User: The target is a MarR family transcriptional regulator from bacteria.

Target sequence: MSVPQFDAVIHAPGRLQICAILSAAEEAEFATIREAIAVSDSVLSKHLKQLEDAGYIKLRKQAAAGRQRTWAAFTPQGRRAFAAHVAELTRLAGMVEPTRLGEGFSG

Starting binder: MDEEEEEKIISIIGPLREVAPKMKRVLEFIKRAAKSSDEDGKIRIRDEDAFEILEKLLEILEKLAKL

Folding the sequences together gives this model.
């Protein structure tokens, strides 16, 4: 199921954090995501647009108390893509050897 | 071990060093939000298995960040 596959859309600091939130959630509100990852509205909007254009999330509008609330959720495709990306990071982490650290020890 | 592949891995790891502490804070935020949510909650958490991939991801990020 989770065949390792690097995903450049997901592999960005802000978008990794968004995907992490959405992996744990059925839905998360825009303002909640913004607070959690500590970015501006415009930066978050751009990240969500990129994920949406890739087919990874859906946005839902809700009217409440005279305002629009925007909700984000993974699509099944997005959930799969994130799992595959994490699997690739797992694979890469397994390839990093301790001897690479270069510290000399008598041993 | 392949030099070209090693350089690619290093270029991928660089951004992750910055993300690891931020990801830990995000996970803590989600856990707190899930406990305090009401009917108008700002985040709806999936089933209890929802944190499994996040725990794996955080473990990986912390491992990579130490390199």
């Amino acid at each position: 199921m989770s065949v390792p596959q690097f995903d450049a859309v997901i592999h960005a600091p802000g978008r990794l954090q968004i995907c992490a939130i959405l992996s744990a959630a059925e839905e998360a509100e825009f303002a909640t995501i913004r607070e959690a990852i500590a970015v501006s509205d415009s930066v978050l909007s751009k990240h969500l647009k990129q994920l949406e254009d890739a087919g990874y999330i859906k946005l839902r509008k809700q009217a409440a108390a005279g305002r629009q609330r925007t909700w984000a959720a993974f699509t099944p495709q997005g959930r799969r893509a994130f799992a595959a990306h994490v699997a690739e990071l797992t694979r890469l982490a397994g390839m990093v050897e301790p001897t690479r650290l270069g510290e000399g020890f008598s041993g | 071990m392949d030099e070209e592949e090693e350089e690619k891995i290093i270029s991928i790891i660089g951004p992750l060093r910055e993300v690891a502490p931020k990801m830990k804070r995000v996970l803590e935020f989600i856990k707190r939000a899930a406990k305090s949510s009401d009917e108008d909650g700002k985040i709806r958490i999936r089933d209890e298995d929802a944190f499994e991939i996040l725990e794996k991801l955080l473990e990986i990020l912390e491992k990579l960040a130490k390199l």

Reply: Every structure and every effect on binding described here comes from computation, not from measurement.

User: What does Leu16→Trp + Ile43→Val + Arg46→Lys do to the binder?

Reply: This candidate is predicted to impair binding greatly. In the binder's first helix, Trp16 keeps leucine's contact with target His11, adds a hydrogen bond to it and reaches target Leu16. In the strand, the shorter Val43 only grazes target Ala25 and Ala28, where isoleucine packed. Lys46 retains the backbone hydrogen bond to target Ala24 but stops packing against it. Looser packing may outweigh the gains, though no single mutation can be blamed.

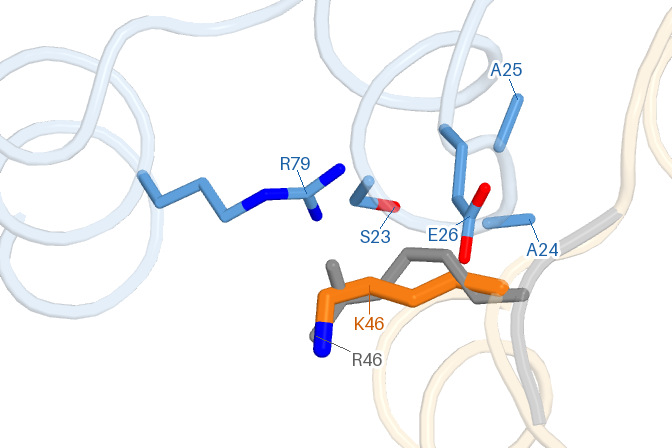
Arg46→Lys near target Ala24, Glu26 and Arg79, with the old side chain gray, the new one orange and target residues blue. Dashes in these pictures mark polar contacts in a single prediction; the text follows the consensus of the predictions, so the two can differ.

User: How about Val26→Ala?

Reply: Predicted binding stays about the same. Valine in the first helix lies against target Gln17 and Ile21, whereas alanine touches target Ala36 instead. Binder Ile30 also picks up Ala36, so small rearrangements may compensate. The starting design remains the template.

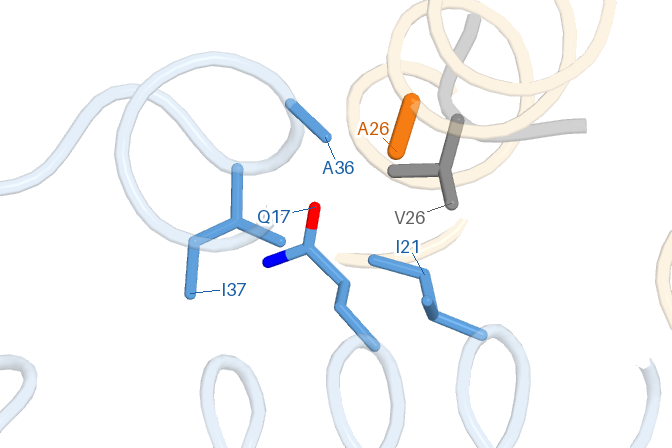
Val26→Ala with target Gln17, Ile21 and Ala36.

User: And Lys42→Glu + Arg44→Gln + Leu67→Val?

Reply: Together they leave predicted binding essentially unchanged. Glu42 brings a like charge near target Glu29, and Gln44 gives up packing on target Glu26, but both keep their backbone hydrogen bonds to the target's strand. That pairing needs no particular side chain, which may explain the tolerance. At the binder's tail, Val67 meets target Val96 as leucine did.

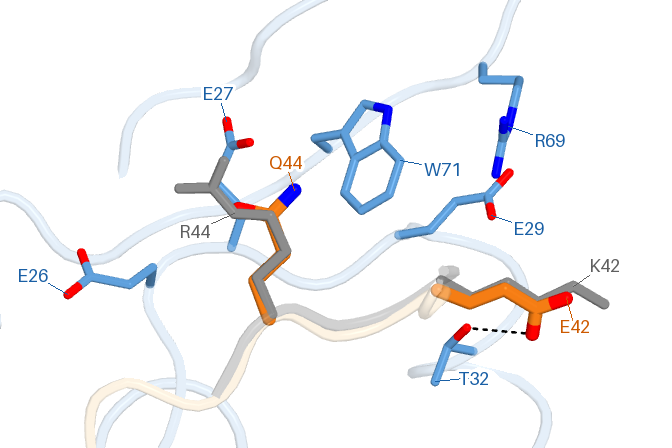
Lys42→Glu + Arg44→Gln beside target Glu26, Glu27 and Glu29.

User: What happens with Ile53→Gly?

Reply: Little change in binding is predicted. Isoleucine in the second helix rests on target Phe82, Ala83 and Val86, and glycine loses all of this. The position seems dispensable here, perhaps because contacts form elsewhere, such as binder Leu64 with target Leu89.

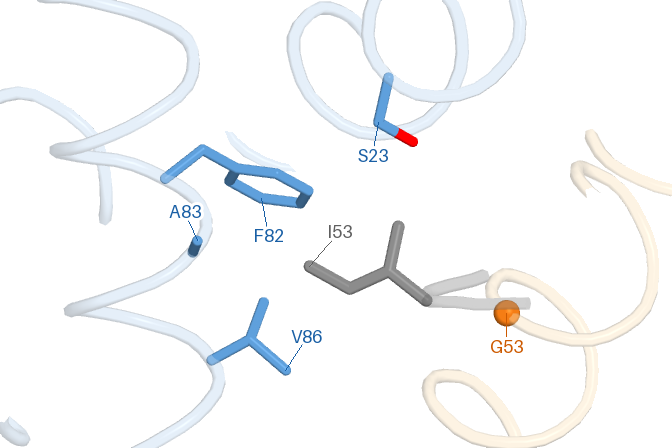
Ile53→Gly opposite target Phe82, Ala83 and Val86.

User: What about Glu5→Met + Ile43→Thr + Leu64→Val?

Reply: The predicted effect is neutral. Met5 loses the salt bridge to target Arg91 while staying against target Met95. Thr43 merely brushes the alanines that isoleucine packed on, and Val64 lets go of target Ala93. The contacts don't explain why these losses are tolerated, but they caution against blaming position 43 alone for the first candidate.

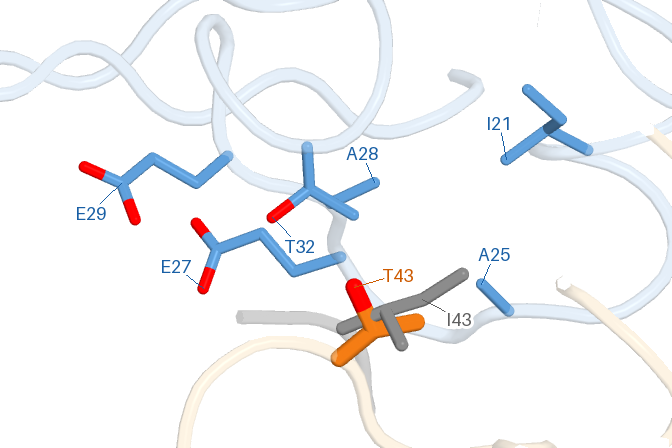
Ile43→Thr near target Ala25, Ala28 and Thr32.

User: How does Ile10→Gln + Ile12→Thr + Arg46→Trp fare?

Reply: It is predicted to impair binding. Position 10 has no steady contact in either form. The smaller, polar Thr12 keeps target Phe6 and His11 but loses target Leu92 and the backbone hydrogen bond to His11. Trp46 removes a like charge from beside target Arg79, stops packing there, and hydrogen-bonds to the backbone of target Ala25. Poorer hydrophobic cover at position 12 is one possible cause.

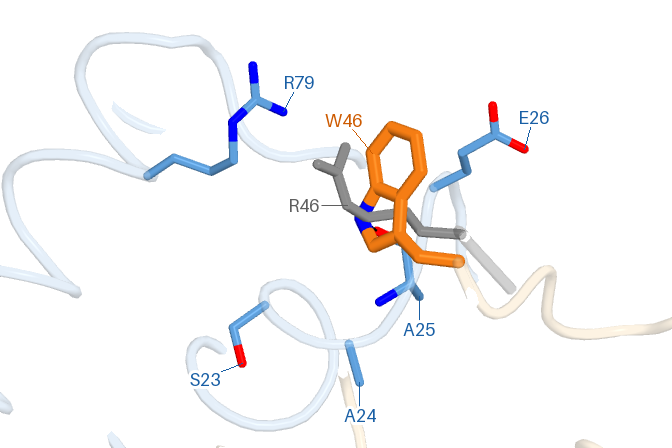
Arg46→Trp alongside target Ala24, Ala25, Glu26 and Arg79.

User: What does Lys42→Arg give?

Reply: Binding is predicted to hold level. Arginine preserves this loop residue's backbone hydrogen bonds, trades packing on target Thr32 for another hydrogen bond to it, and forms a salt bridge with target Glu35. Exposed charge pairs compete with water, which could be why they bring no net gain.

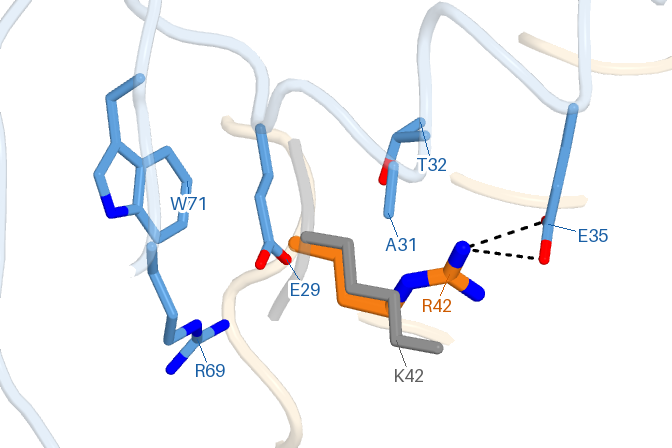
Lys42→Arg with target Glu29, Thr32 and Glu35.

User: And Ala50→Glu?

Reply: This mutation is predicted to improve binding, and the candidate becomes the template. Alanine, just before the second helix, packs on target Ala24, while glutamate only skims target Ser23. Elsewhere, binder Ile9 gains target Val96 and binder Lys56 gains target Val86. The glutamate's own contacts don't account for the result, so the benefit may be indirect.

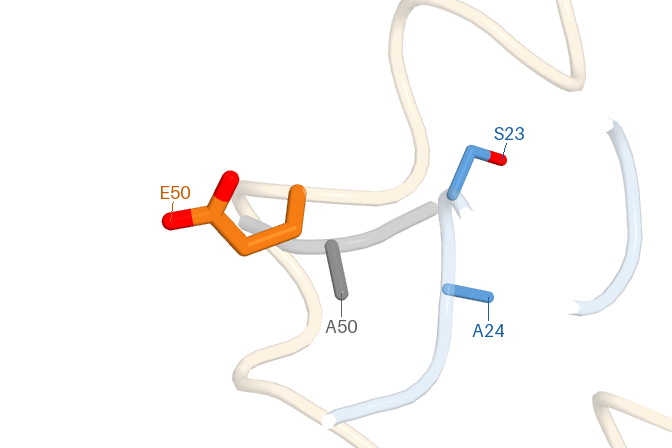
Ala50→Glu next to target Ser23 and Ala24.

User: What comes of Ile12→Thr + Lys22→His + Met23→Trp?

Reply: The prediction is that they sharply impair binding. All lie in the first helix. Thr12 keeps target His11 but exchanges target Phe6 for Leu92, and His22 hardly reaches target Gln17, which lysine packed against. Trp23 meets target Leu16, Gln17 and Ala20 as methionine did, though its rigid ring may fit less well. Both candidates with Thr12 fall behind, but neither isolates it.

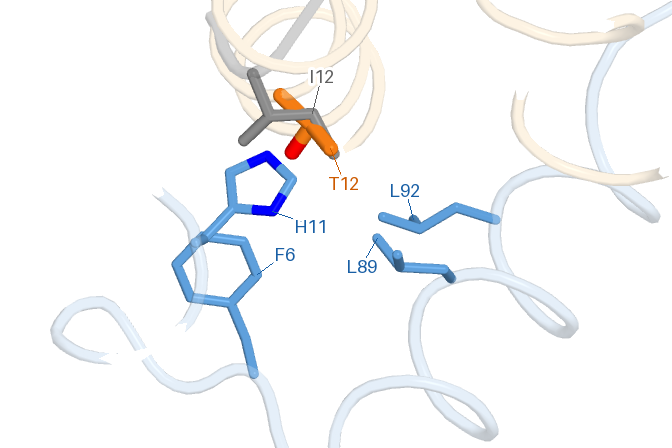
Ile12→Thr among target Phe6, His11 and Leu92.

User: What about Leu16→Arg?

Reply: It is predicted to impair binding. Leucine packs against target His11, but arginine finds no lasting partner, and binder Ile53 also slips off target Phe82 and Ala83. A long, charged side chain seems a poor substitute for a compact hydrophobic one here.

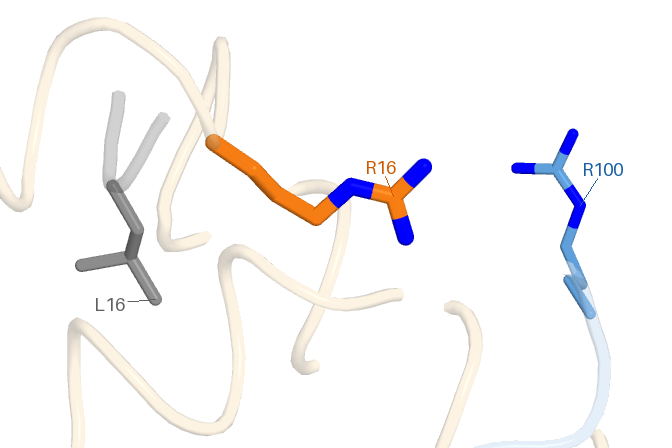
Leu16→Arg with target Arg100, the old binder laid onto the new pose.

User: And Val19→Asn?

Reply: This one is predicted to impair binding too. Valine packs on target Pro13 and Gln17. Asparagine hydrogen-bonds to target Gln17 and the His11 backbone and touches target Leu16, but it leaves Pro13. The new bonds may not repay the lost proline contact and the cost of taking an amide out of water.

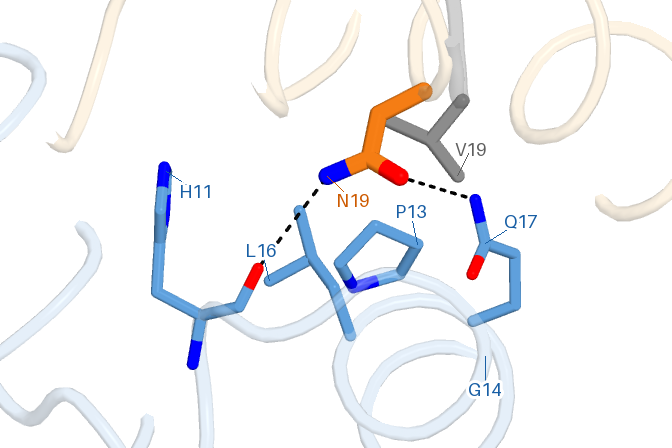
Val19→Asn near target His11, Pro13 and Gln17.

User: What is the effect of Asp2→Glu + Leu16→Ala + Lys42→Val?

Reply: The combination is predicted to impair binding. Position 2 stays clear of the target. Ala16 no longer reaches target His11, and Val42 loses the backbone hydrogen bonds to target Glu29 and Thr32. Glutamate and arginine kept those bonds, so valine's branching may disturb the loop. Either loss could contribute.

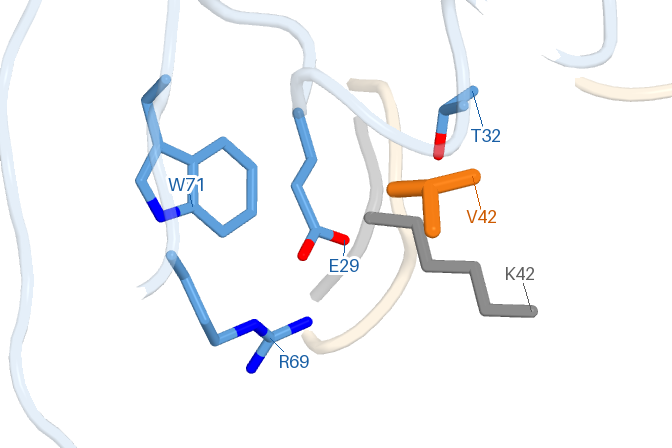
Lys42→Val beside target Glu29, Thr32 and Trp71.

User: How about Glu5→Val + Ile30→Ala + Leu67→Gln?

Reply: They are predicted to impair binding severely. Val5 forfeits the salt bridge to target Arg91 and scarcely meets target Met95. Ala30 loses isoleucine's packing on target Ile21 and Ala24, and polar Gln67 only grazes target Val96. Earlier candidates tolerate losing that salt bridge and shortening residue 67, which makes position 30 a suspect, though an unproven one.

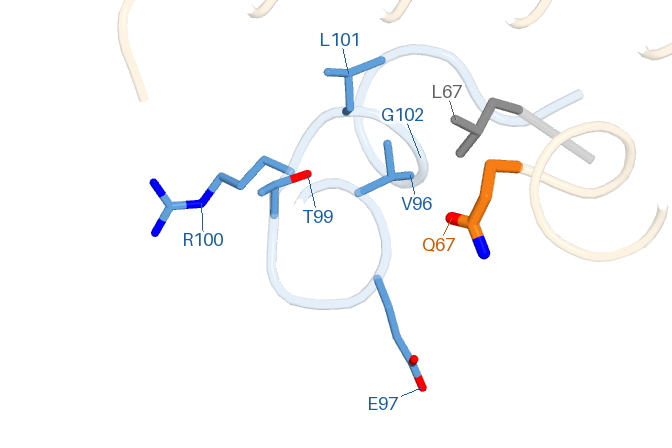
Leu67→Gln near target Val96 and Gly102.

User: What does Lys8→Ser do?

Reply: On its own it is predicted to impair binding. This first-helix lysine forms a salt bridge with target Glu88 and packs on target Leu92, despite the like charge of target Arg91 nearby. Serine does neither, suggesting that lysine's charge, its long hydrocarbon stem, or both are useful.

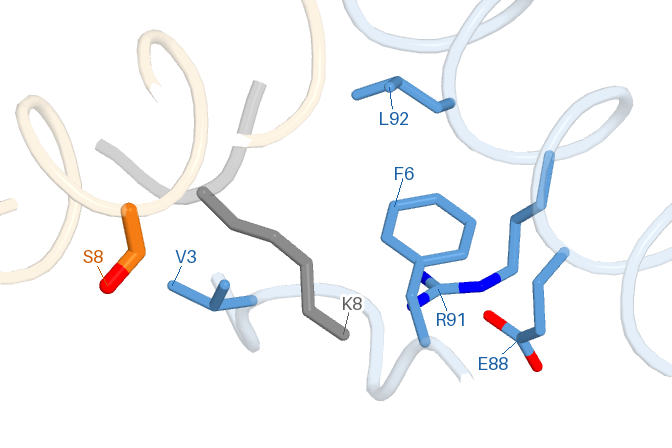
Lys8→Ser facing target Glu88, Arg91 and Leu92.

User: And Gly41→Arg + Ile43→Lys + Leu64→Lys?

Reply: This set is predicted to impair binding heavily, and the binder shifts on the target. Arg41 loses glycine's backbone hydrogen bond to target Arg69, Lys43 leaves target Ala25 and Ala28, and binder Lys42 unpairs from target Glu29. Lys64 replaces packing on target Ala93 with hydrogen bonds to the backbone of Ala93 and Val96, and touches target Leu101. Disruption around the strand plausibly outweighs those additions.

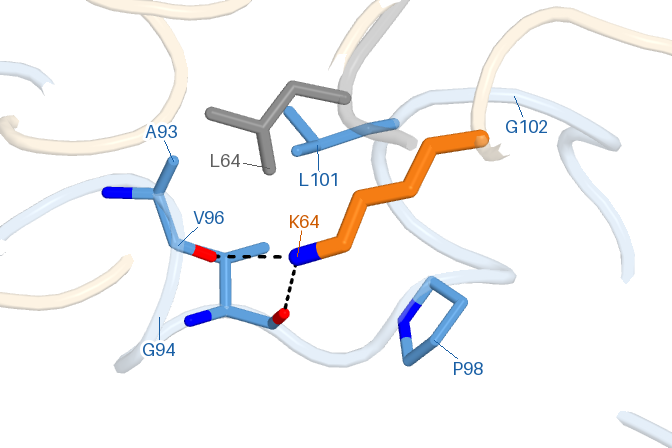
Leu64→Lys with target Ala93, Val96 and Leu101, the old binder laid onto the new pose.

User: What happens with Val19→Glu + Asp47→Pro + Ile60→Val?

Reply: They are predicted to improve binding, so all three join Glu50 in the template. Glu19 gives up packing on target Gln17 but, unlike asparagine, stays on target Pro13. Pro47, like the aspartate, has no steady contact, though it may stiffen its loop. Val60 keeps isoleucine's contacts with target Leu89 and Thr90. Meanwhile, binder Glu6 forms a salt bridge with target Arg100, and binder Ile10 and Ile13 reach target Val96. Those additions may explain the gain, which can't be credited to one mutation.

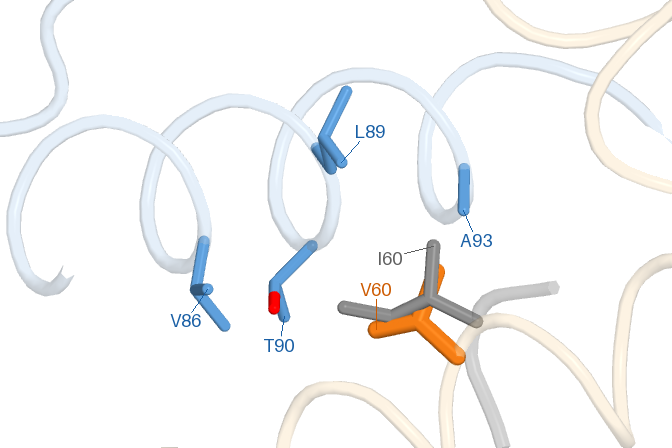
Ile60→Val against target Leu89 and Thr90.

User: What about Pro15→Lys?

Reply: No real change in binding is predicted. Lysine packs on target His11, where the first-helix proline had no steady contact, but binder Ile9, Ile10 and Ile13 all lose target Val96. The effects may cancel, and the template keeps Pro15.

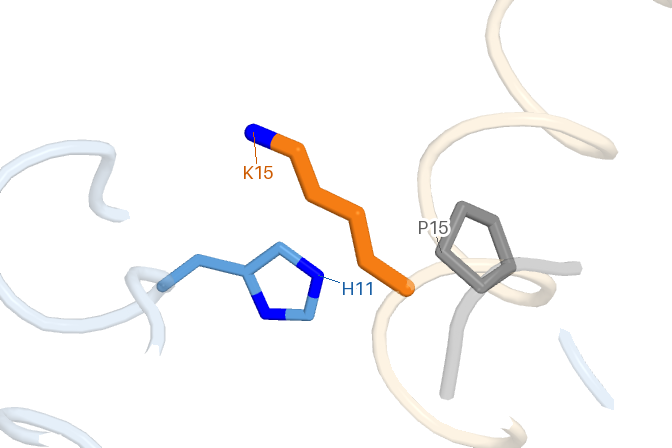
Pro15→Lys beside target His11.

User: Which design is best overall, and what does this target want?

Reply: The best carries Val19→Glu + Asp47→Pro + Ala50→Glu + Ile60→Val. It is predicted to improve binding over the start, with a confidently modelled interface.

Its sequence is: MDEEEEEKIISIIGPLREEAPKMKRVLEFIKRAAKSSDEDGKIRIRPEDEFEILEKLLEVLEKLAKL

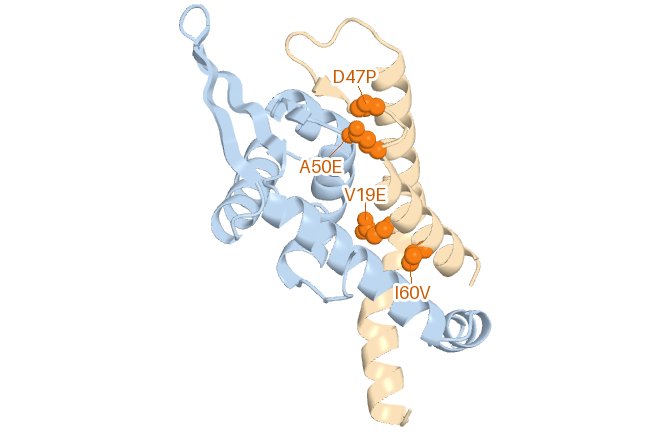
The whole final complex, with the target pale blue, the binder pale orange and side chains that differ from the start as orange spheres.

The predictions favor a largely hydrophobic face on the binder's first helix. Isoleucines 9, 10, 12 and 13 cover the target around Leu92 and Val96, Leu16 meets target His11, and Met23 and Ile30 lie along target Leu16 to Ala24. Single mutations support leucine over arginine at binder position 16 and a long, positive lysine over serine at position 8. Position 19 appears to want a side chain that stays on target Pro13, as valine and glutamate do.

They also favor keeping the backbone of binder residues 42 to 46 paired with target Ala24 to Glu29, with glycine at 41 and a nonpolar residue at 43 as the safer choices. Lysine, arginine and glutamate all serve at 42. Glutamate is preferred to alanine at 50, for unclear reasons. In the second helix, Leu54, Leu57 and Val60 supply hydrophobic contacts, while position 53, like 26, tolerates a small residue.

The predictions discourage trading first-helix packing for polar contacts. On the less certain evidence of combined mutations, they also argue against threonine at 12, tryptophan at 16 or 23, alanine at 16 or 30, and substitutions around 41 to 43 that undo the backbone pairing.